A single phenylalanine sits on a loop beside a site otherwise built from helices, where small hydrophobic side chains lie among glutamates and lysines. The site belongs to the sperm whale protein Rap1 GTPase-GDP dissociation stimulator 1-like isoform X1, of which our target may be just one domain. Every structure and binding outcome here is a computed estimate, and none has been measured.

The target sequence is: MLSAGVTEAVLKFLKSEMPPVQFKLLGTLRMLIDAQAEAAEQLGTNVKLVERLVEWCEAKDHAGVMGESNRLLSALIRHSKSKVSPGGNRSFIYEID

The starting design, a 65-residue minibinder, is: PLSPRFRRLLRLAREIARSTPVRSDDDRDRVARRLRREAAGRGDAISVPIAYTLVFVALQSDDFL

At the outset, the binder's opening loop and helix 1 lie against the target's V47, V50, E51 and E58. Helix 2 reaches that loop phenylalanine, the target's F92, while helix 3 runs across the target's T45, V54 and S80. Each mutant is made from the working design, the best so far, and compared with it. Edits always refer to the binder.

We begin with L2Y+Q60H. L2, in the opening loop, rests on the target's V47 and E51, and Q60 in helix 3 rests on the target's T45. The mutant scores far below the starting design. No reliable pose emerges, so there are no new contacts to read. Tyrosine may be too bulky for the leucine's place, but the two edits cannot be separated here.

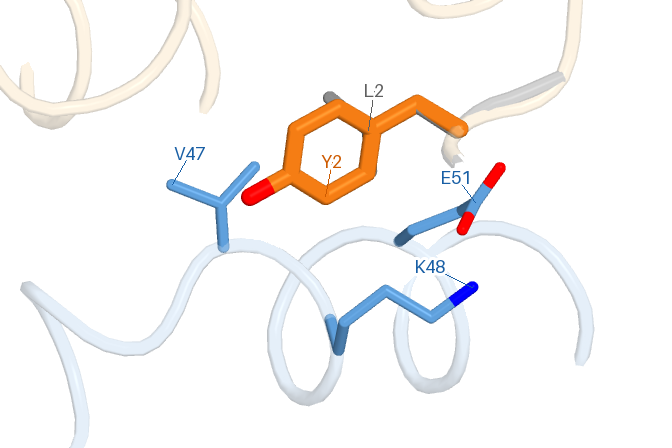
L2Y, laid onto the earlier pose, beside the target's V47, K48 and E51, with the old side chain gray, the new one orange and target residues blue. Dashes in these pictures mark polar contacts in a single prediction; the description keeps to bonds found in a majority of the models.

In R28V+Y52F, helix 2 gives up an arginine lying against the target's F92, and helix 3 a tyrosine that only grazes the target's I77. This mutant comes out ahead in the prediction and becomes the working design. The binder shifts, setting V28 against the target's V84 and F52 against its I77 and K81. Binder D29 gains a salt bridge to that lysine, and F56 trades the target's G44 for it. The gain plausibly comes from engaging both the hydrocarbon stem and the charged tip of K81.

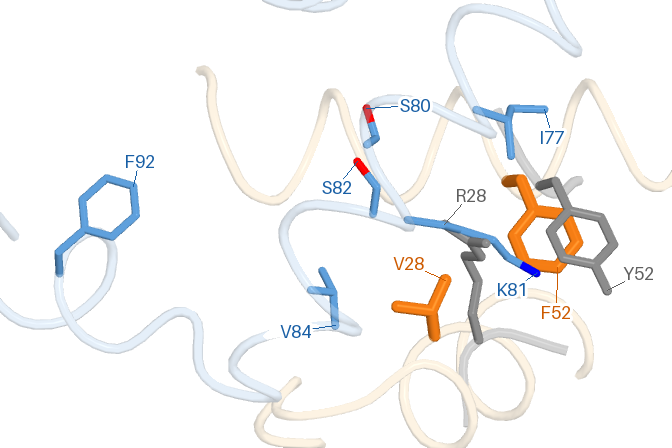
Y52F and R28V near the target's I77, K81, V84 and F92.

V22A+L59A trims a loop valine and a helix 3 leucine, neither in steady contact with the target. The result is expected to be a much weaker binder. Yet A22 now touches the target's I93, and A59 its F92, I93 and I96. These contacts do not explain the loss; perhaps the larger side chains support the binder's own fold.

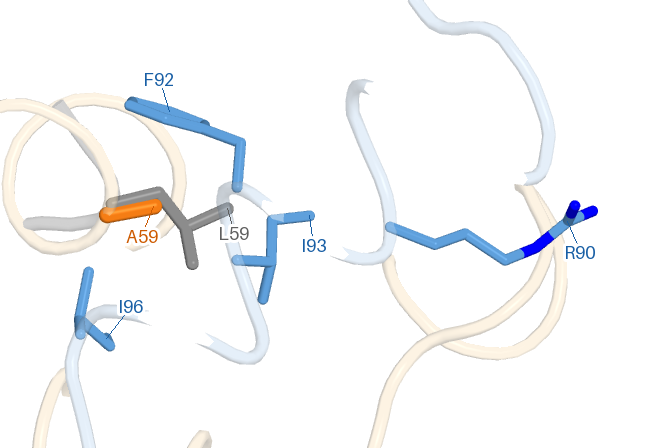
L59A with the target's R90, F92, I93 and I96.

V48W+F52Y+F56R falls entirely in helix 3. V48 has no lasting target contact, F52 lies on the target's I77 and K81, and F56 on its S80 and K81. The mutant scores above the working design and replaces it. W48 stays off the target and Y52 keeps the same partners, but R56 forms a salt bridge with the target's E41 and a hydrogen bond to its S80. That charge pairing is the likeliest benefit, although the pose also moves, bringing binder D25, P49 and V57 onto the target's V84, L73 and T45, respectively.

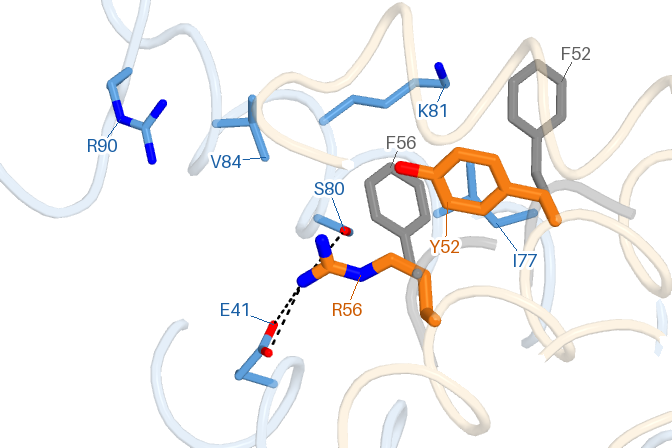
F56R and F52Y among the target's E41, I77, S80 and K81.

R23D+R56D reverses two charges. Loop residue R23 merely brushes the target's R90, while R56 holds the links to its E41 and S80. The prediction puts this mutant far behind, with no dependable pose. An aspartate at 56 would face the target's E41 with like charge, a probable cause, though R23D may contribute.

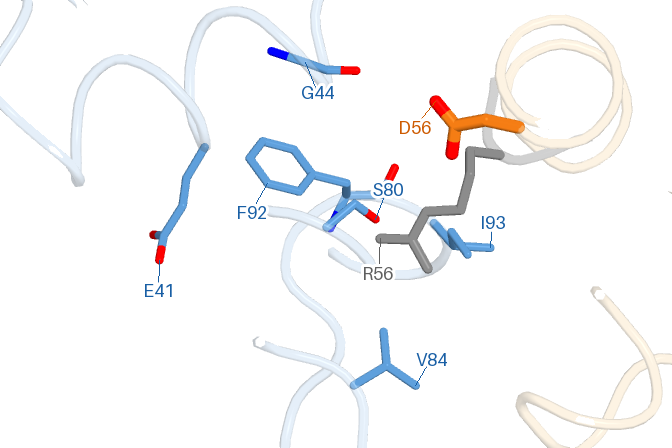
R56D near the target's E41, G44 and S80.

R5Y+F6M+R23Q+Y52E alters the same loop arginine and three interface residues. In helix 1, R5 pairs with the target's E58 and F6 covers its V50 and E51; in helix 3, Y52 covers its I77 and K81. The mutant scores far below the working design and cannot be placed with confidence. Losing a salt bridge and two packed rings together may be too much.

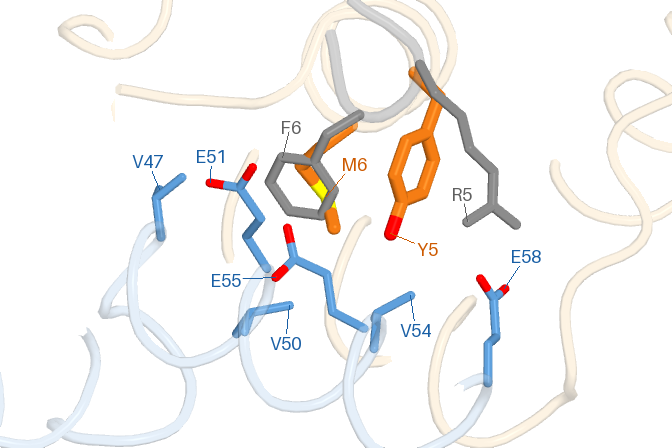
F6M and R5Y by the target's V50, E51, V54 and E58.

R5T+L10Y changes helix 1 at the arginine paired with the target's E58 and at a leucine that skims its V47. A much weaker binder is expected. Neither new side chain holds a target contact. The pose slides, and binder L2 leaves the target's V47, although F6 picks up that valine and V54. Threonine is short and uncharged, so the missing salt bridge is a reasonable suspect.

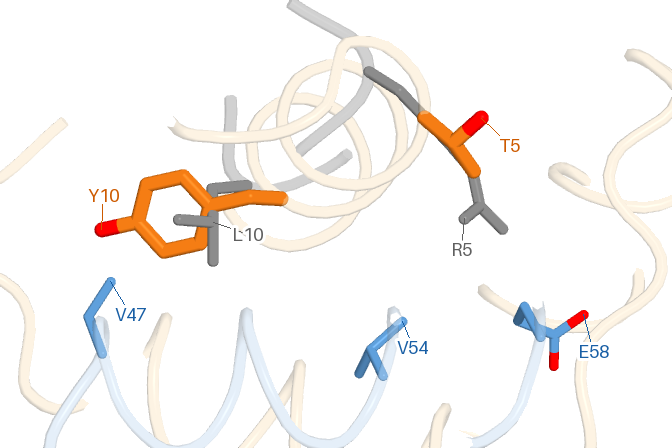
R5T and L10Y with the target's V47, V54 and E58.

P1S+P49T+T53S+Q60H comes next. P1 lightly touches the target's K48 and E51. Along helix 3, P49 sits on the target's L73, T53 on its V50 and L73, and Q60 on its T45. The mutant comes out ahead in the prediction, and all four edits carry forward. T49 now reaches the target's I77 as well as L73, S53 makes only light contact, and S1 and H60 keep their predecessors' partners. Threonine's wider contact, or the removal of a proline from the helix, may account for the gain. Since H60 is tolerated here, L2Y looks the likelier problem in our first mutant.

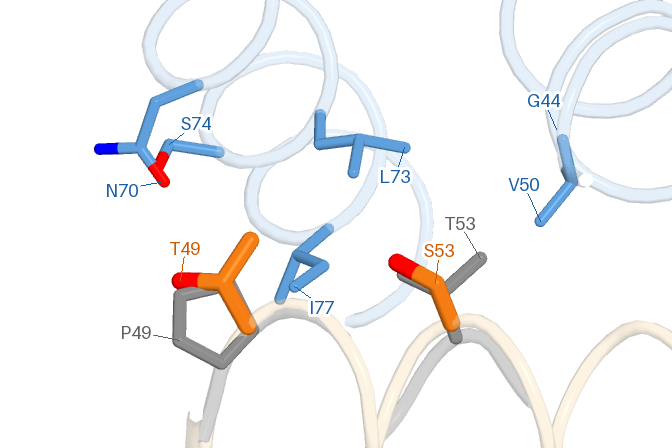
T53S and P49T facing the target's V50, L73 and I77.

In L2Y+V28R+V57A, L2 starts on the target's V47 and E51, V28 has by now lost steady contact, and helix 3's V57 nestles among the target's T45, V47 and V50. This one scores below the working design. In a shifted pose, Y2 retains only the target's E51 and A57 only its V50, while R28 grazes its S80 and V84. Both positions that covered V47 have let go, suggesting that this hydrophobic patch favors well-fitted aliphatic side chains.

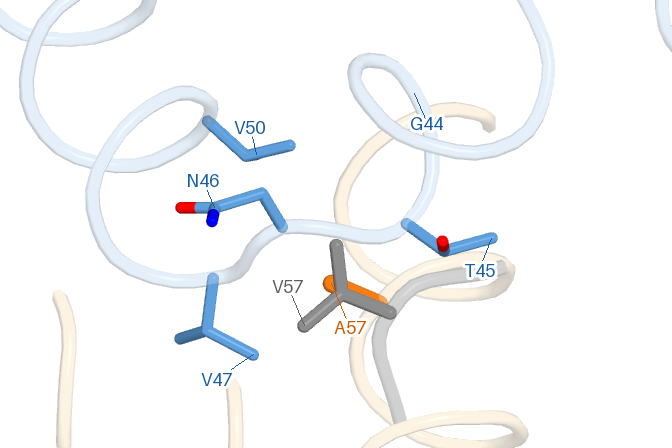
V57A opposite the target's T45, V47 and V50.

R5F+F6M+D25N+D29L edits both ends of the interface. R5 pairs with the target's E58, F6 spans its V50, E51 and V54, and helix 2's D25 and D29 both pair with its K81. The mutant falls far behind in the prediction. The binder moves, leaving F5 just brushing the target's V54 and M6 on its E51 alone. N25 finds the target's V84 and F92, and L29 also meets F92. The new packing apparently cannot replace the lost salt bridges and the ring at position 6.

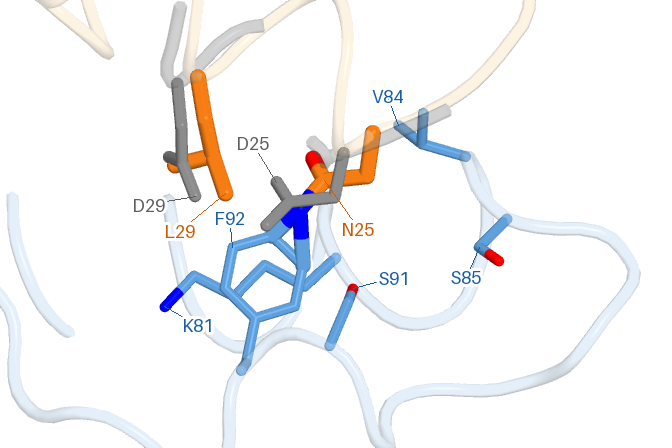
D25N and D29L near the target's K81, V84 and F92.

F6H+V57T adds polarity at two hydrophobic positions: F6, on the target's V50, E51 and V54, and V57, on its T45, V47 and V50. It is expected to be a far weaker binder. H6 lies on the target's V54 and E58, hydrogen bonding to the latter, and T57 keeps only V47. The opening loop slips toward the target's E55. Neither edited residue now packs against V50, and a new hydrogen bond seems poor compensation.

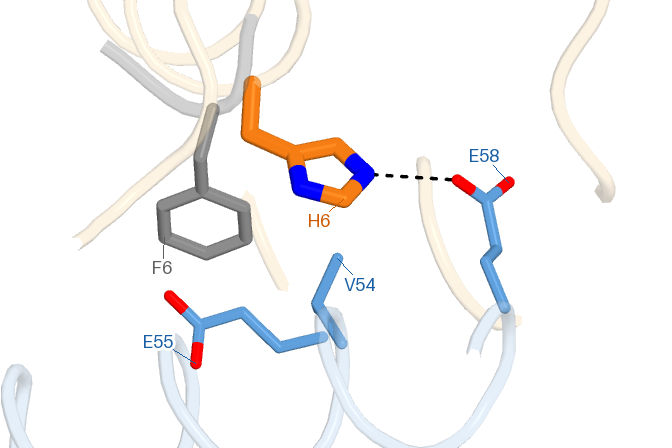
F6H, with the old binder laid onto the new pose, beside the target's V54, E55 and E58.

L2F+F6Y+I50P+R56K changes L2 and F6, around the target's V47, V50 and E51, along with helix 3's I50, on the target's V54 and E58, and R56, linked to its E41 and S80. The mutant scores far below the working design. The pose shifts: F2 and Y6 give up the target's V47 and V50 and reach its E55, Y6 hydrogen bonds to its E51, and P50 meets its C57 and E58. K56 holds no steady contact, so positive charge alone may not substitute for arginine's reach. Proline may also distort helix 3.

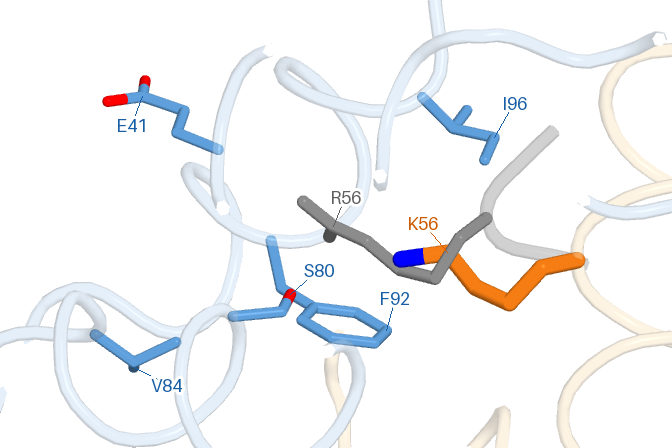
R56K with the target's E41, S80 and F92.

S1Y+D29K+D63Y replaces the aspartate paired with the target's K81 and two loop residues with only glancing contacts, S1 at the target's K48 and E51 and D63 at its V47. It comes out behind in the prediction. The backbone of Y1 hydrogen bonds to the target's K48, and Y63 packs against its V47. However, K29 puts a positive charge close to the target's K81, and that repulsion probably outweighs the additions.

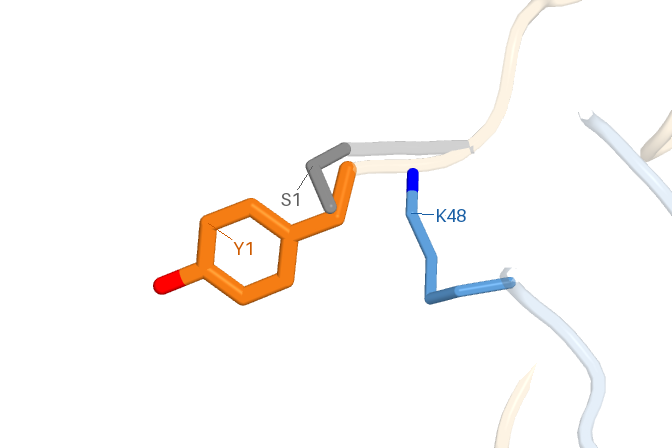
S1Y next to the target's K48.

R5Y+F6N+D29E+T49N touches every helix. R5 and D29 pair with the target's E58 and K81, F6 covers its V50, E51 and V54, and T49 its L73 and I77. The mutant is expected to be a weaker binder. It docks in a different pose, with Y5 on the target's S74, I77 and R78, N6 hydrogen bonded to its N70 and S74, and N49 to its E41. E29 has no steady partner. With helix 1's original contacts gone, the binder seems to settle for a less favorable arrangement.

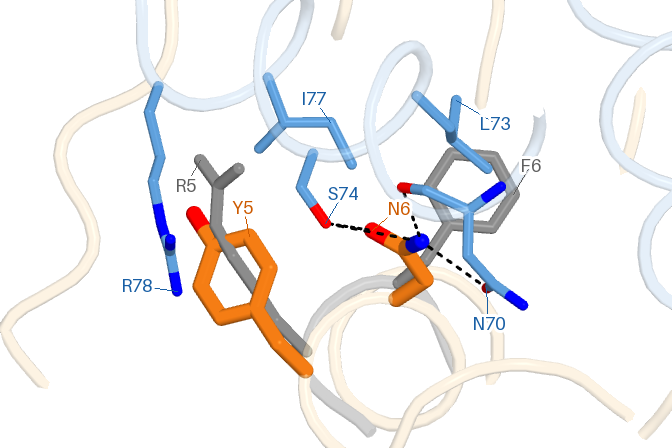
F6N and R5Y, with the old binder laid onto the new pose, near the target's N70, S74, I77 and R78.

In L10S+D25E+S53R+V57T, L10 skims the target's V47, D25 pairs with its K81, S53 brushes its V50, L73 and I77, and V57 sits among its T45, V47 and V50. This mutant scores far below the working design and yields no trustworthy pose. A long, charged arginine at 53 could crowd the hydrophobic middle of the site, though the other edits may share the blame.

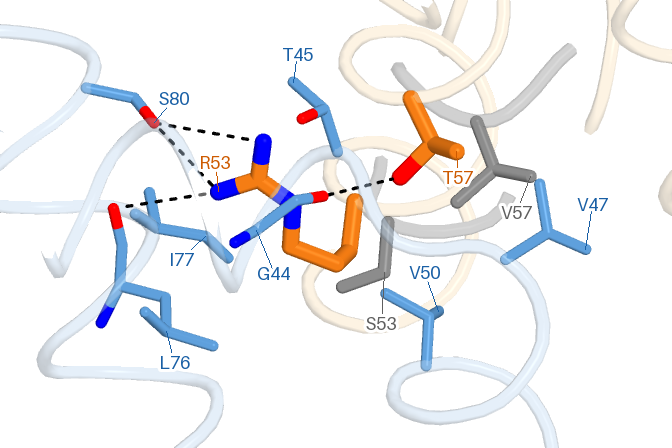
S53R and V57T facing the target's T45, V47, V50 and I77.

W48F+L54I changes two helix 3 residues that have no steady contact with the target. The mutant comes out ahead in the prediction and becomes the working design. Neither new side chain engages the target. Elsewhere, binder S3 gains a hydrogen bond to the target's E51 and R56 loses one to its S80. The contacts leave the gain unexplained, though better packing within the binder is possible.

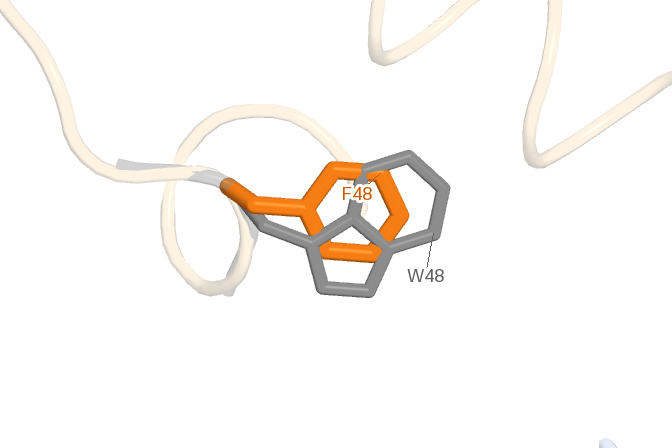
W48F, with no target residue close enough to be drawn.

That mutant is the best overall, with a confidently modelled interface, and it scores far above the starting design. Its net edits are P1S+R28V+V48F+P49T+T53S+L54I+F56R+Q60H.

The final sequence is: SLSPRFRRLLRLAREIARSTPVRSDDDVDRVARRLRREAAGRGDAISFTIAYSIVRVALHSDDFL

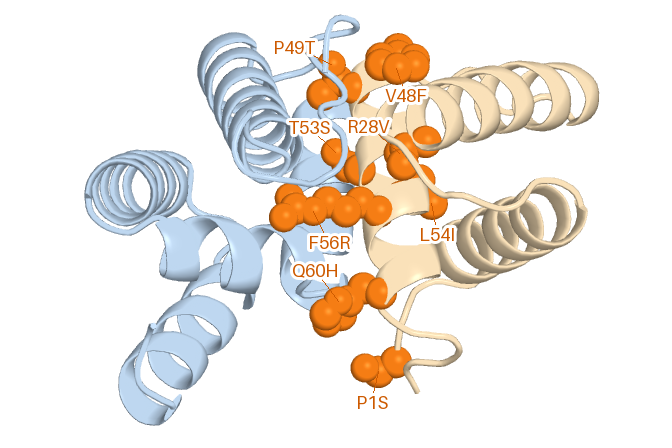
The whole final complex, with the target pale blue, the binder pale orange and side chains that differ from the start as orange spheres.

Because the edits always came in groups, each lesson is an inference. The predictions favor hydrophobic cover for the target's V47, V50 and V54, supplied by the binder's L2, F6, I50 and V57. Along helix 3 they favor compact residues such as T49 and S53 facing the target's L73 and I77, and an aromatic ring at 52 across its I77 and K81. Around this core they favor matched charges: binder R5 for the target's E58, R56 for its E41, and aspartates at 25 and 29 for its K81, with binder S3 hydrogen bonding to the target's E51.

The predictions disfavor designs with an aromatic residue at 2, a replacement for the phenylalanine at 6, a smaller or more polar residue at 57, or a like charge facing the target's E41 or K81. Trimming hydrophobic residues away from the interface also looks risky. Extra contact with the target's conspicuous F92 brings no evident reward; the favored designs cover the small hydrophobic residues on its helices and pair the charges around them.